Scientist: The target is an SCP2 domain-containing protein from Chloroflexota: MTTAEIFDAMVQNVNPSAASGLNKTFQWNITGDDPGVYAIKVENGQAELIKGGVEKPDITLTVSDKDWASIVEGKLDPTTAFMTGKIKISGDMMLAMRLQNLFNRPR

The starting design is a 79-residue minibinder: QNFNFDYRDPAERRRAQPELQIAFTNMVQSGRLEGSEEILREARRHVAAAAEAGEENLERDARALLRSIREGMERIAAQ

Folding the sequences together gives this model.
């Protein structure tokens, strides 16, 4: 999957229960061979992808394209990636802790 | 949890941010407040050091982390 396709899928799989009551914008700075800046604005249980990012996101994650793809594929644990410096986080760390629940829709 | 940052050193100030982020993550994942006061105290020192050094981006990140630490402690205490 391309980086762009990964972020399209994340928006489609937002967990409405976890997104309820949020009014926050998450941003990714993807580095590497398929780089890009992507923001997801979450408001009133809905998510919108903003290709190119926004000026003042509430949280920014910086991670390589390969590492982010590995996380999404379940090959790299996101907590391990953060603890070993593969993901750099700026902004609201409480939002960072909510990310896995936010983009993994319950079955 | 024992922290030993020399905040006069710019590299130490930059290193303090991710290390305190890790400490925060461990606190929230454990759901326990043991050691949380040391984390909170160090986060306050980190904010003060970044502000005194005039490092605006680091100060902003340090303040956001301090806020998250207080929120995390409040949520754990309310369980």

Where do they meet?

Colleague: At a methionine-rich patch on the target: T79, F82, M83, M93, M94 and M97 in helices, I89 and S90 in a strand, and G91 and D92 in a loop. The binder covers it with helices 1 and 3. All structures and binding effects here are computed, and none has been tested experimentally.

Scientist: Binder Q29, in helix 1, grazes target T79 and M97. Would Q29R make a stronger or weaker candidate?

Colleague: Much weaker, by prediction. The design has no reliable pose. A long, charged side chain may be unwelcome beside this greasy patch, though such light contacts explain little.

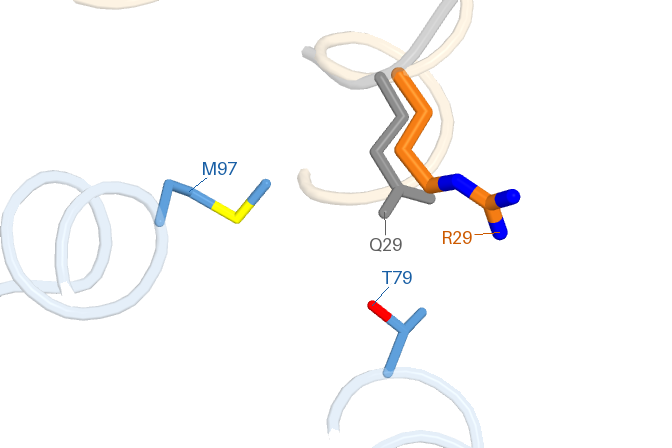
Q29R on the earlier pose near target T79 and M97, with the old side chain gray, the new one orange and target residues blue. Dashes in these pictures mark polar contacts in a single prediction; only those that persist from model to model count as bonds in the text.

Scientist: In helix 3, D61 rests against target S90 and hydrogen-bonds to it, while E71 touches target M94. With D61Y and E71V, does the binder become more or less sticky?

Colleague: Far less sticky, in the model, and its placement is uncertain. Losing aspartate's hydrogen bond may matter, but either substitution could be responsible.

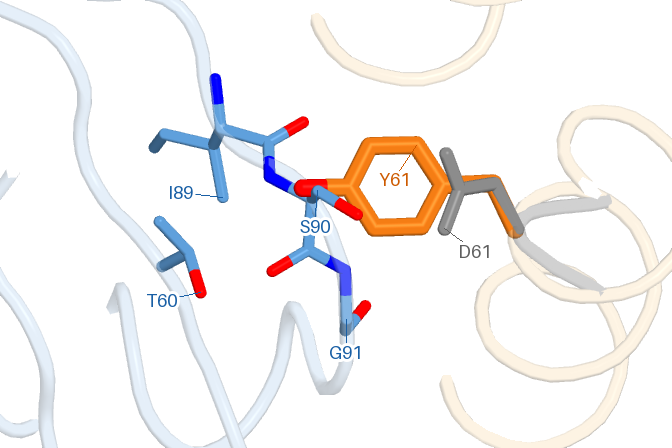
D61Y on the earlier pose, near target I89, S90 and G91.

Scientist: N26, in helix 1, just brushes target M83. Following N26R, how does the binder compare with the running best?

Colleague: It is predicted to bind better, so N26R carries forward. Arginine also only brushes M83, which leaves the gain unexplained.

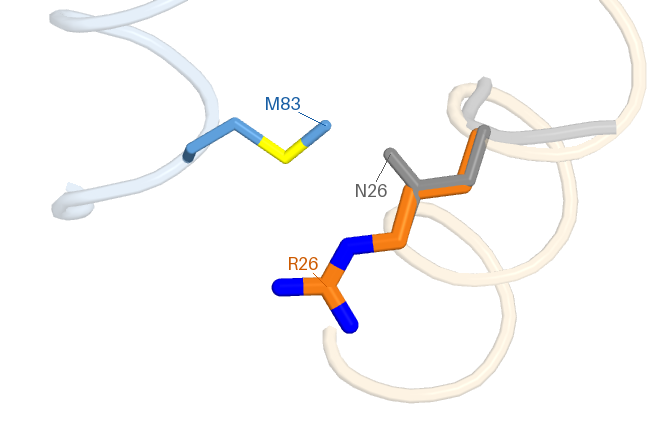
N26R beside target M83.

Scientist: V28, in helix 1, leans on target M97, and D61 bonds to target S90. Would V28F with D61L be stronger or weaker?

Colleague: Much weaker, the prediction says. The binder shifts, and neither new residue keeps a steady contact. Phenylalanine may be too large for valine's space, and leucine cannot supply the hydrogen bond.

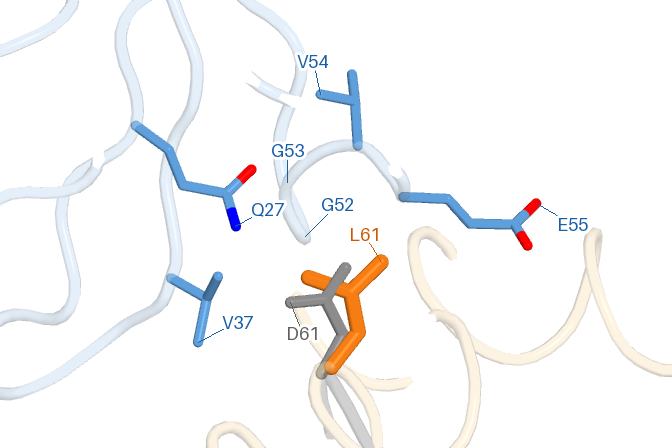
D61L with the old binder laid onto the new pose, near target Q27, V37 and V54.

Scientist: What about V28Q, at that same contact with target M97, plus A64Y, where helix 3 sits against target G91? More or less sticky?

Colleague: Far less sticky is the expectation, with no convincing pose. Glutamine makes a nonpolar contact polar, and tyrosine may not fit so near the target's loop. Their effects can't be separated.

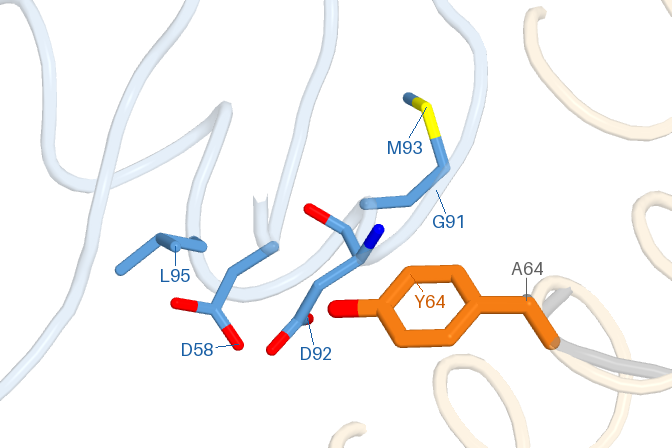
A64Y on the earlier pose, near target G91, D92 and M93.

Scientist: In the running best, T25 of helix 1 nestles against target F82, M83 and M97. How does T25Y compare?

Colleague: Its predicted binding is far worse. The binder docks differently, with tyrosine on target F82, M93 and M97 and away from M83. The ring probably needs more room than the earlier arrangement allows.

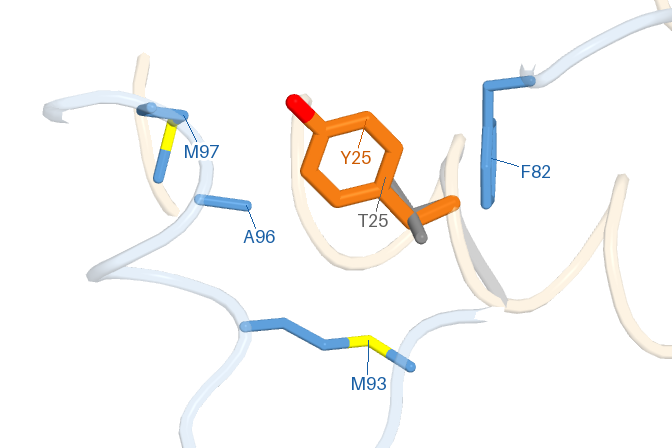
T25Y with the old binder laid onto the new pose, near target F82, M93 and M97.

Scientist: Take T25W at that spot, with R26Y replacing the arginine that grazes target M83. Stronger or weaker?

Colleague: Much weaker, as modelled. The pose moves, tryptophan meets target F82, M93 and M97, and tyrosine also lies on M93. Bulk at position 25 may again be the trouble, though R26Y could contribute.

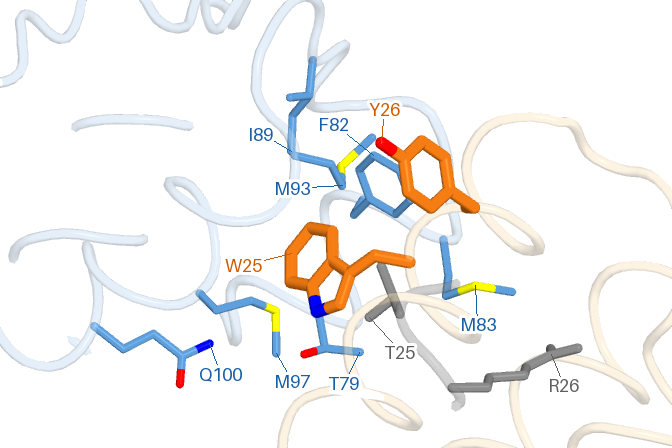
T25W and R26Y among target F82, M83, M93 and M97.

Scientist: In helix 1, Q21 touches target F82 and M93 and hydrogen-bonds to the backbone of target I89. Binder F24 lies across target M93, M94 and M97. Do Q21F and F24I make the binder more or less sticky?

Colleague: Far less sticky, by prediction, and no dependable pose emerges. Phenylalanine cannot make glutamine's hydrogen bond, and isoleucine offers the methionines less surface than a ring. Either loss could matter.

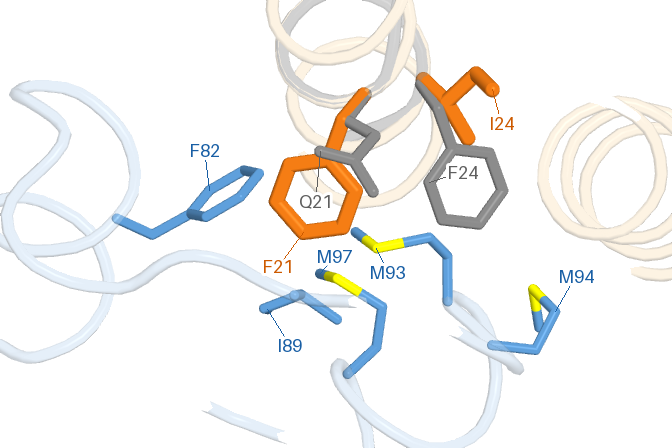
Q21F and F24I on the earlier pose, with target F82, I89, M93, M94 and M97.

Scientist: Back to T25, against target F82, M83 and M97. Following T25I alone, how does binding compare?

Colleague: It is computed to be far worse. The binder takes another pose, with isoleucine on target F82 and M93. The substitution adds a little bulk and removes a hydroxyl, but the contacts don't explain so large a drop.

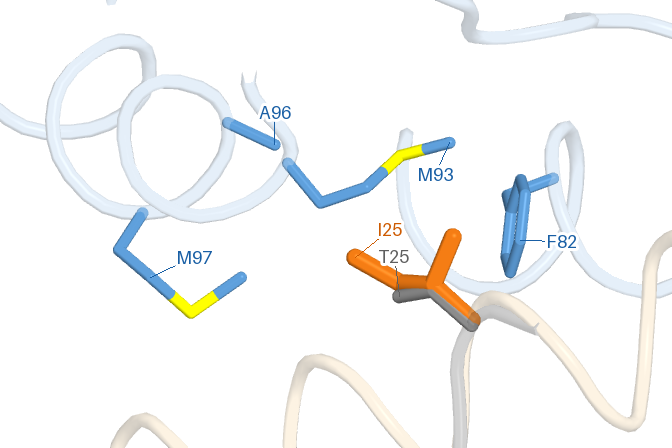
T25I with the old binder laid onto the new pose, near target F82, M93 and M97.

Scientist: Neither P18 in helix 1 nor N57 in helix 3 steadily touches the target. Would P18H with N57A be stronger or weaker?

Colleague: Stronger, the model suggests, and both join the running best. H18 now rests on target F82, while A57 still has no steady contact. The added ring contact may help, as might replacing proline and asparagine within helices, but neither substitution is tested alone.

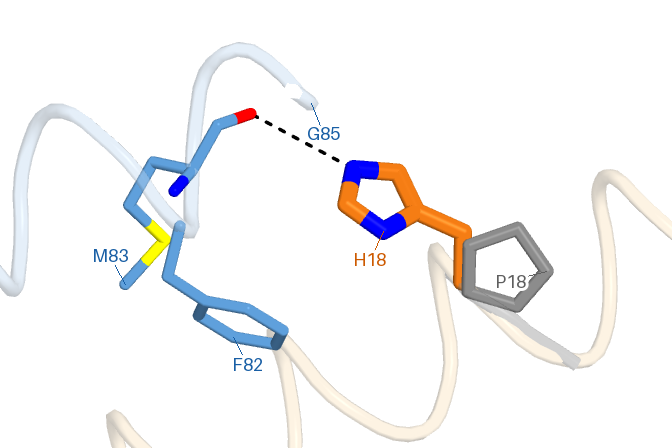
P18H near target F82, M83 and G85.

Scientist: V28 still touches target M97, and D61 still bonds to target S90. With V28L and D61I, is the binder more or less sticky?

Colleague: Far less sticky in the prediction, which cannot place it with confidence. Leucine stays nonpolar but changes shape, while isoleucine gives up the hydrogen bond. That loss is a plausible cause, though this pair doesn't isolate it.

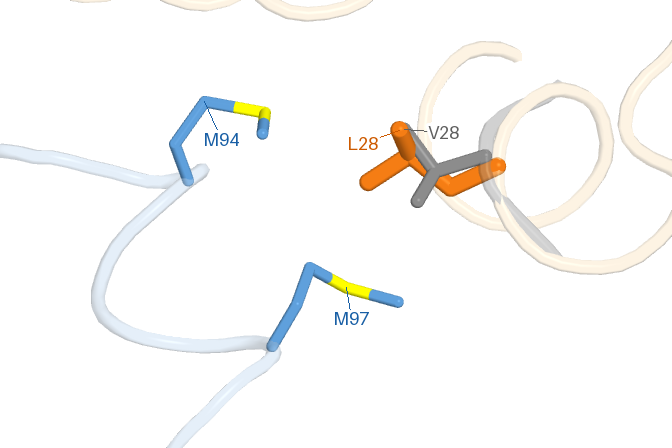
V28L on the earlier pose, near target M94 and M97.

Scientist: F24S replaces the ring lying on target M93, M94 and M97. How does that compare with the running best?

Colleague: It is expected to bind far worse, and has no trustworthy pose. Flexible methionines mould well around aromatic rings, so small, polar serine probably leaves a gap.

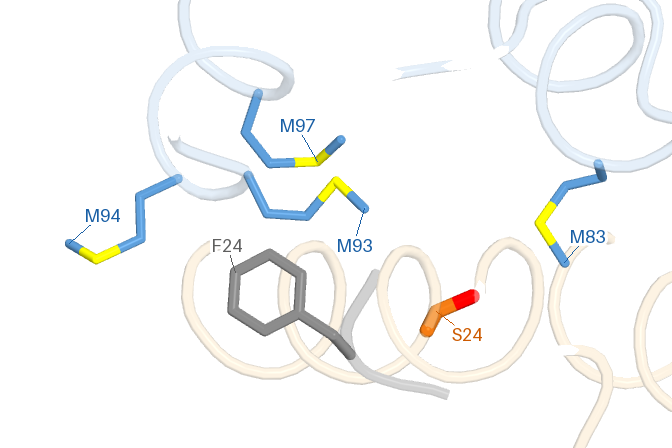
F24S with target M83, M93, M94 and M97.

Scientist: T25 now contacts target M83 and M97, and R75 in helix 3 lies against target M94. Would T25I with R75W be stronger or weaker?

Colleague: Stronger, by prediction, and both carry forward. I25 reaches target F82, M83, M93 and M97, while W75 only skims target M94. Binder I22 loses a contact with target F82, E71 leaves target M94, and binder S68 loses its hydrogen bond to that methionine's backbone. Fuller nonpolar packing at position 25 may outweigh those losses. Yet T25I fares far worse in the earlier design, so its effect seems to depend on R75W, on P18H and N57A, or on some combination.

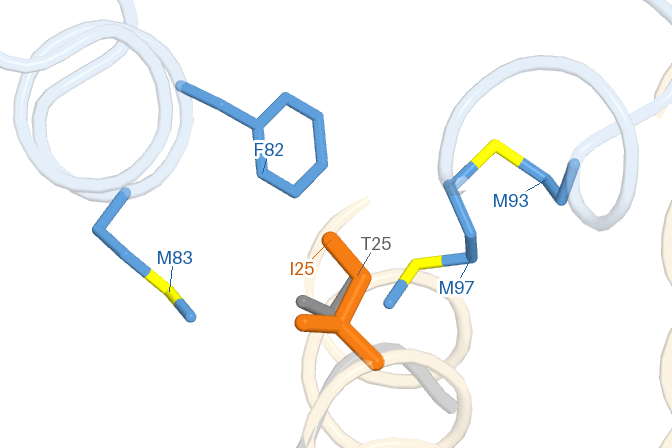
T25I among target F82, M83, M93 and M97.

Scientist: H18 rests on target F82, and Q29 grazes target T79 and M97. With H18R and Q29E, is the binder more or less sticky?

Colleague: About equally sticky, as computed, so the running best stays. R18 hydrogen-bonds to the backbone of target F82 and M83, perhaps making up for the lost packing. E29 touches the target as lightly as glutamine does.

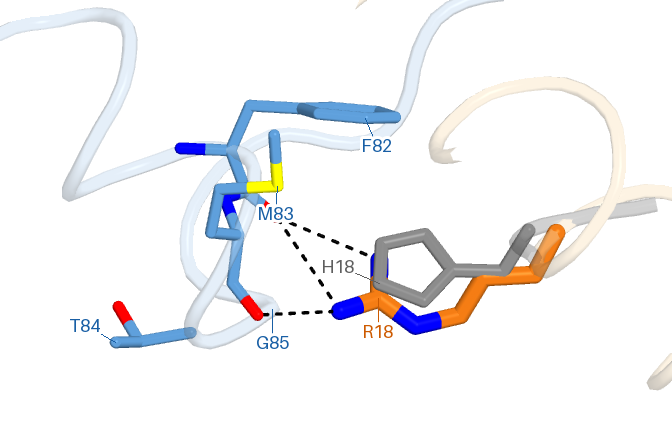
H18R near target F82, M83, T84 and G85.

Scientist: F24I alters the contact with target M93, M94 and M97, and D61Y the one with target S90. How does the pair compare?

Colleague: Predicted binding is far worse, with no settled pose. Losing the ring at position 24, the hydrogen bond at 61, or both could account for it.

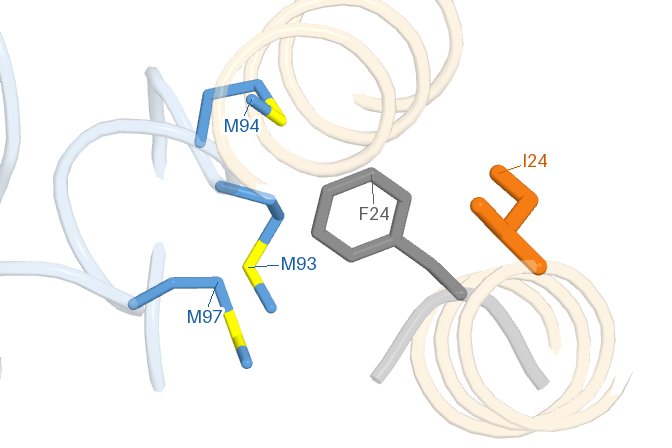
F24I on the earlier pose, near target M93, M94 and M97.

Scientist: And D61S alone, where aspartate touches and bonds to target S90? Stronger or weaker?

Colleague: Much weaker, in the model. The new serine hardly reaches S90, and the hydrogen bond is gone. Polarity alone seems insufficient, so aspartate's length or charge probably matters.

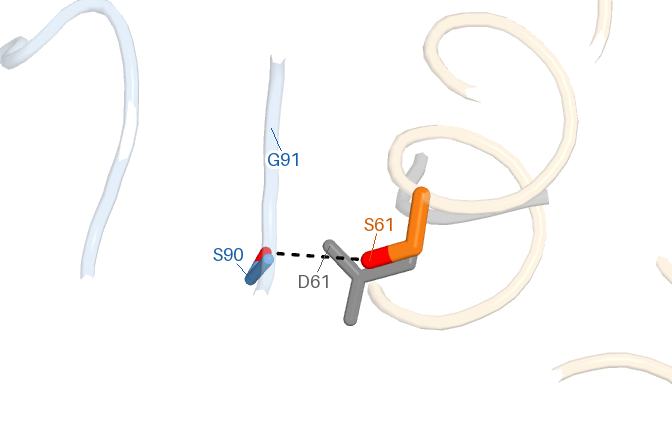
D61S beside target S90 and G91.

Scientist: Which design ranks highest overall?

Colleague: The one carrying P18H, T25I, N26R, N57A and R75W. Its interface is confidently modelled, and it is predicted to bind far better than the start: QNFNFDYRDPAERRRAQHELQIAFIRMVQSGRLEGSEEILREARRHVAAAAEAGEEALERDARALLRSIREGMEWIAAQ

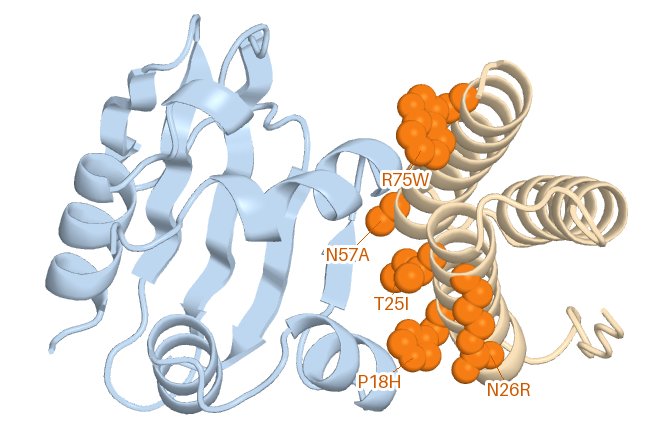
The final complex, with the target pale blue, the binder pale orange and side chains that differ from the start as orange spheres.

Scientist: What does this target want from a binder?

Colleague: The predictions favor a closely fitted nonpolar face on helix 1: aromatic F24 across target M93, M94 and M97, I22 on target M83, and compact V28 on target M97. Isoleucine suits position 25, though only in some company, and H18 extends the contact with target F82.

They also favor keeping the hydrogen bonds around that face, most clearly from D61 to target S90. Binder Q21 and S68 add bonds to the backbone of target I89 and M93, respectively, while small A64 fits against target G91. R26 is favored for reasons the contacts don't reveal. Binder E71 ends up near the like charge of target D92, a possible liability.

The predictions argue against large rings at position 25, arginine at 29, and serine in place of F24 or D61. Substitutions at 21, 28 and 64 also look risky, though that evidence comes only from pairs.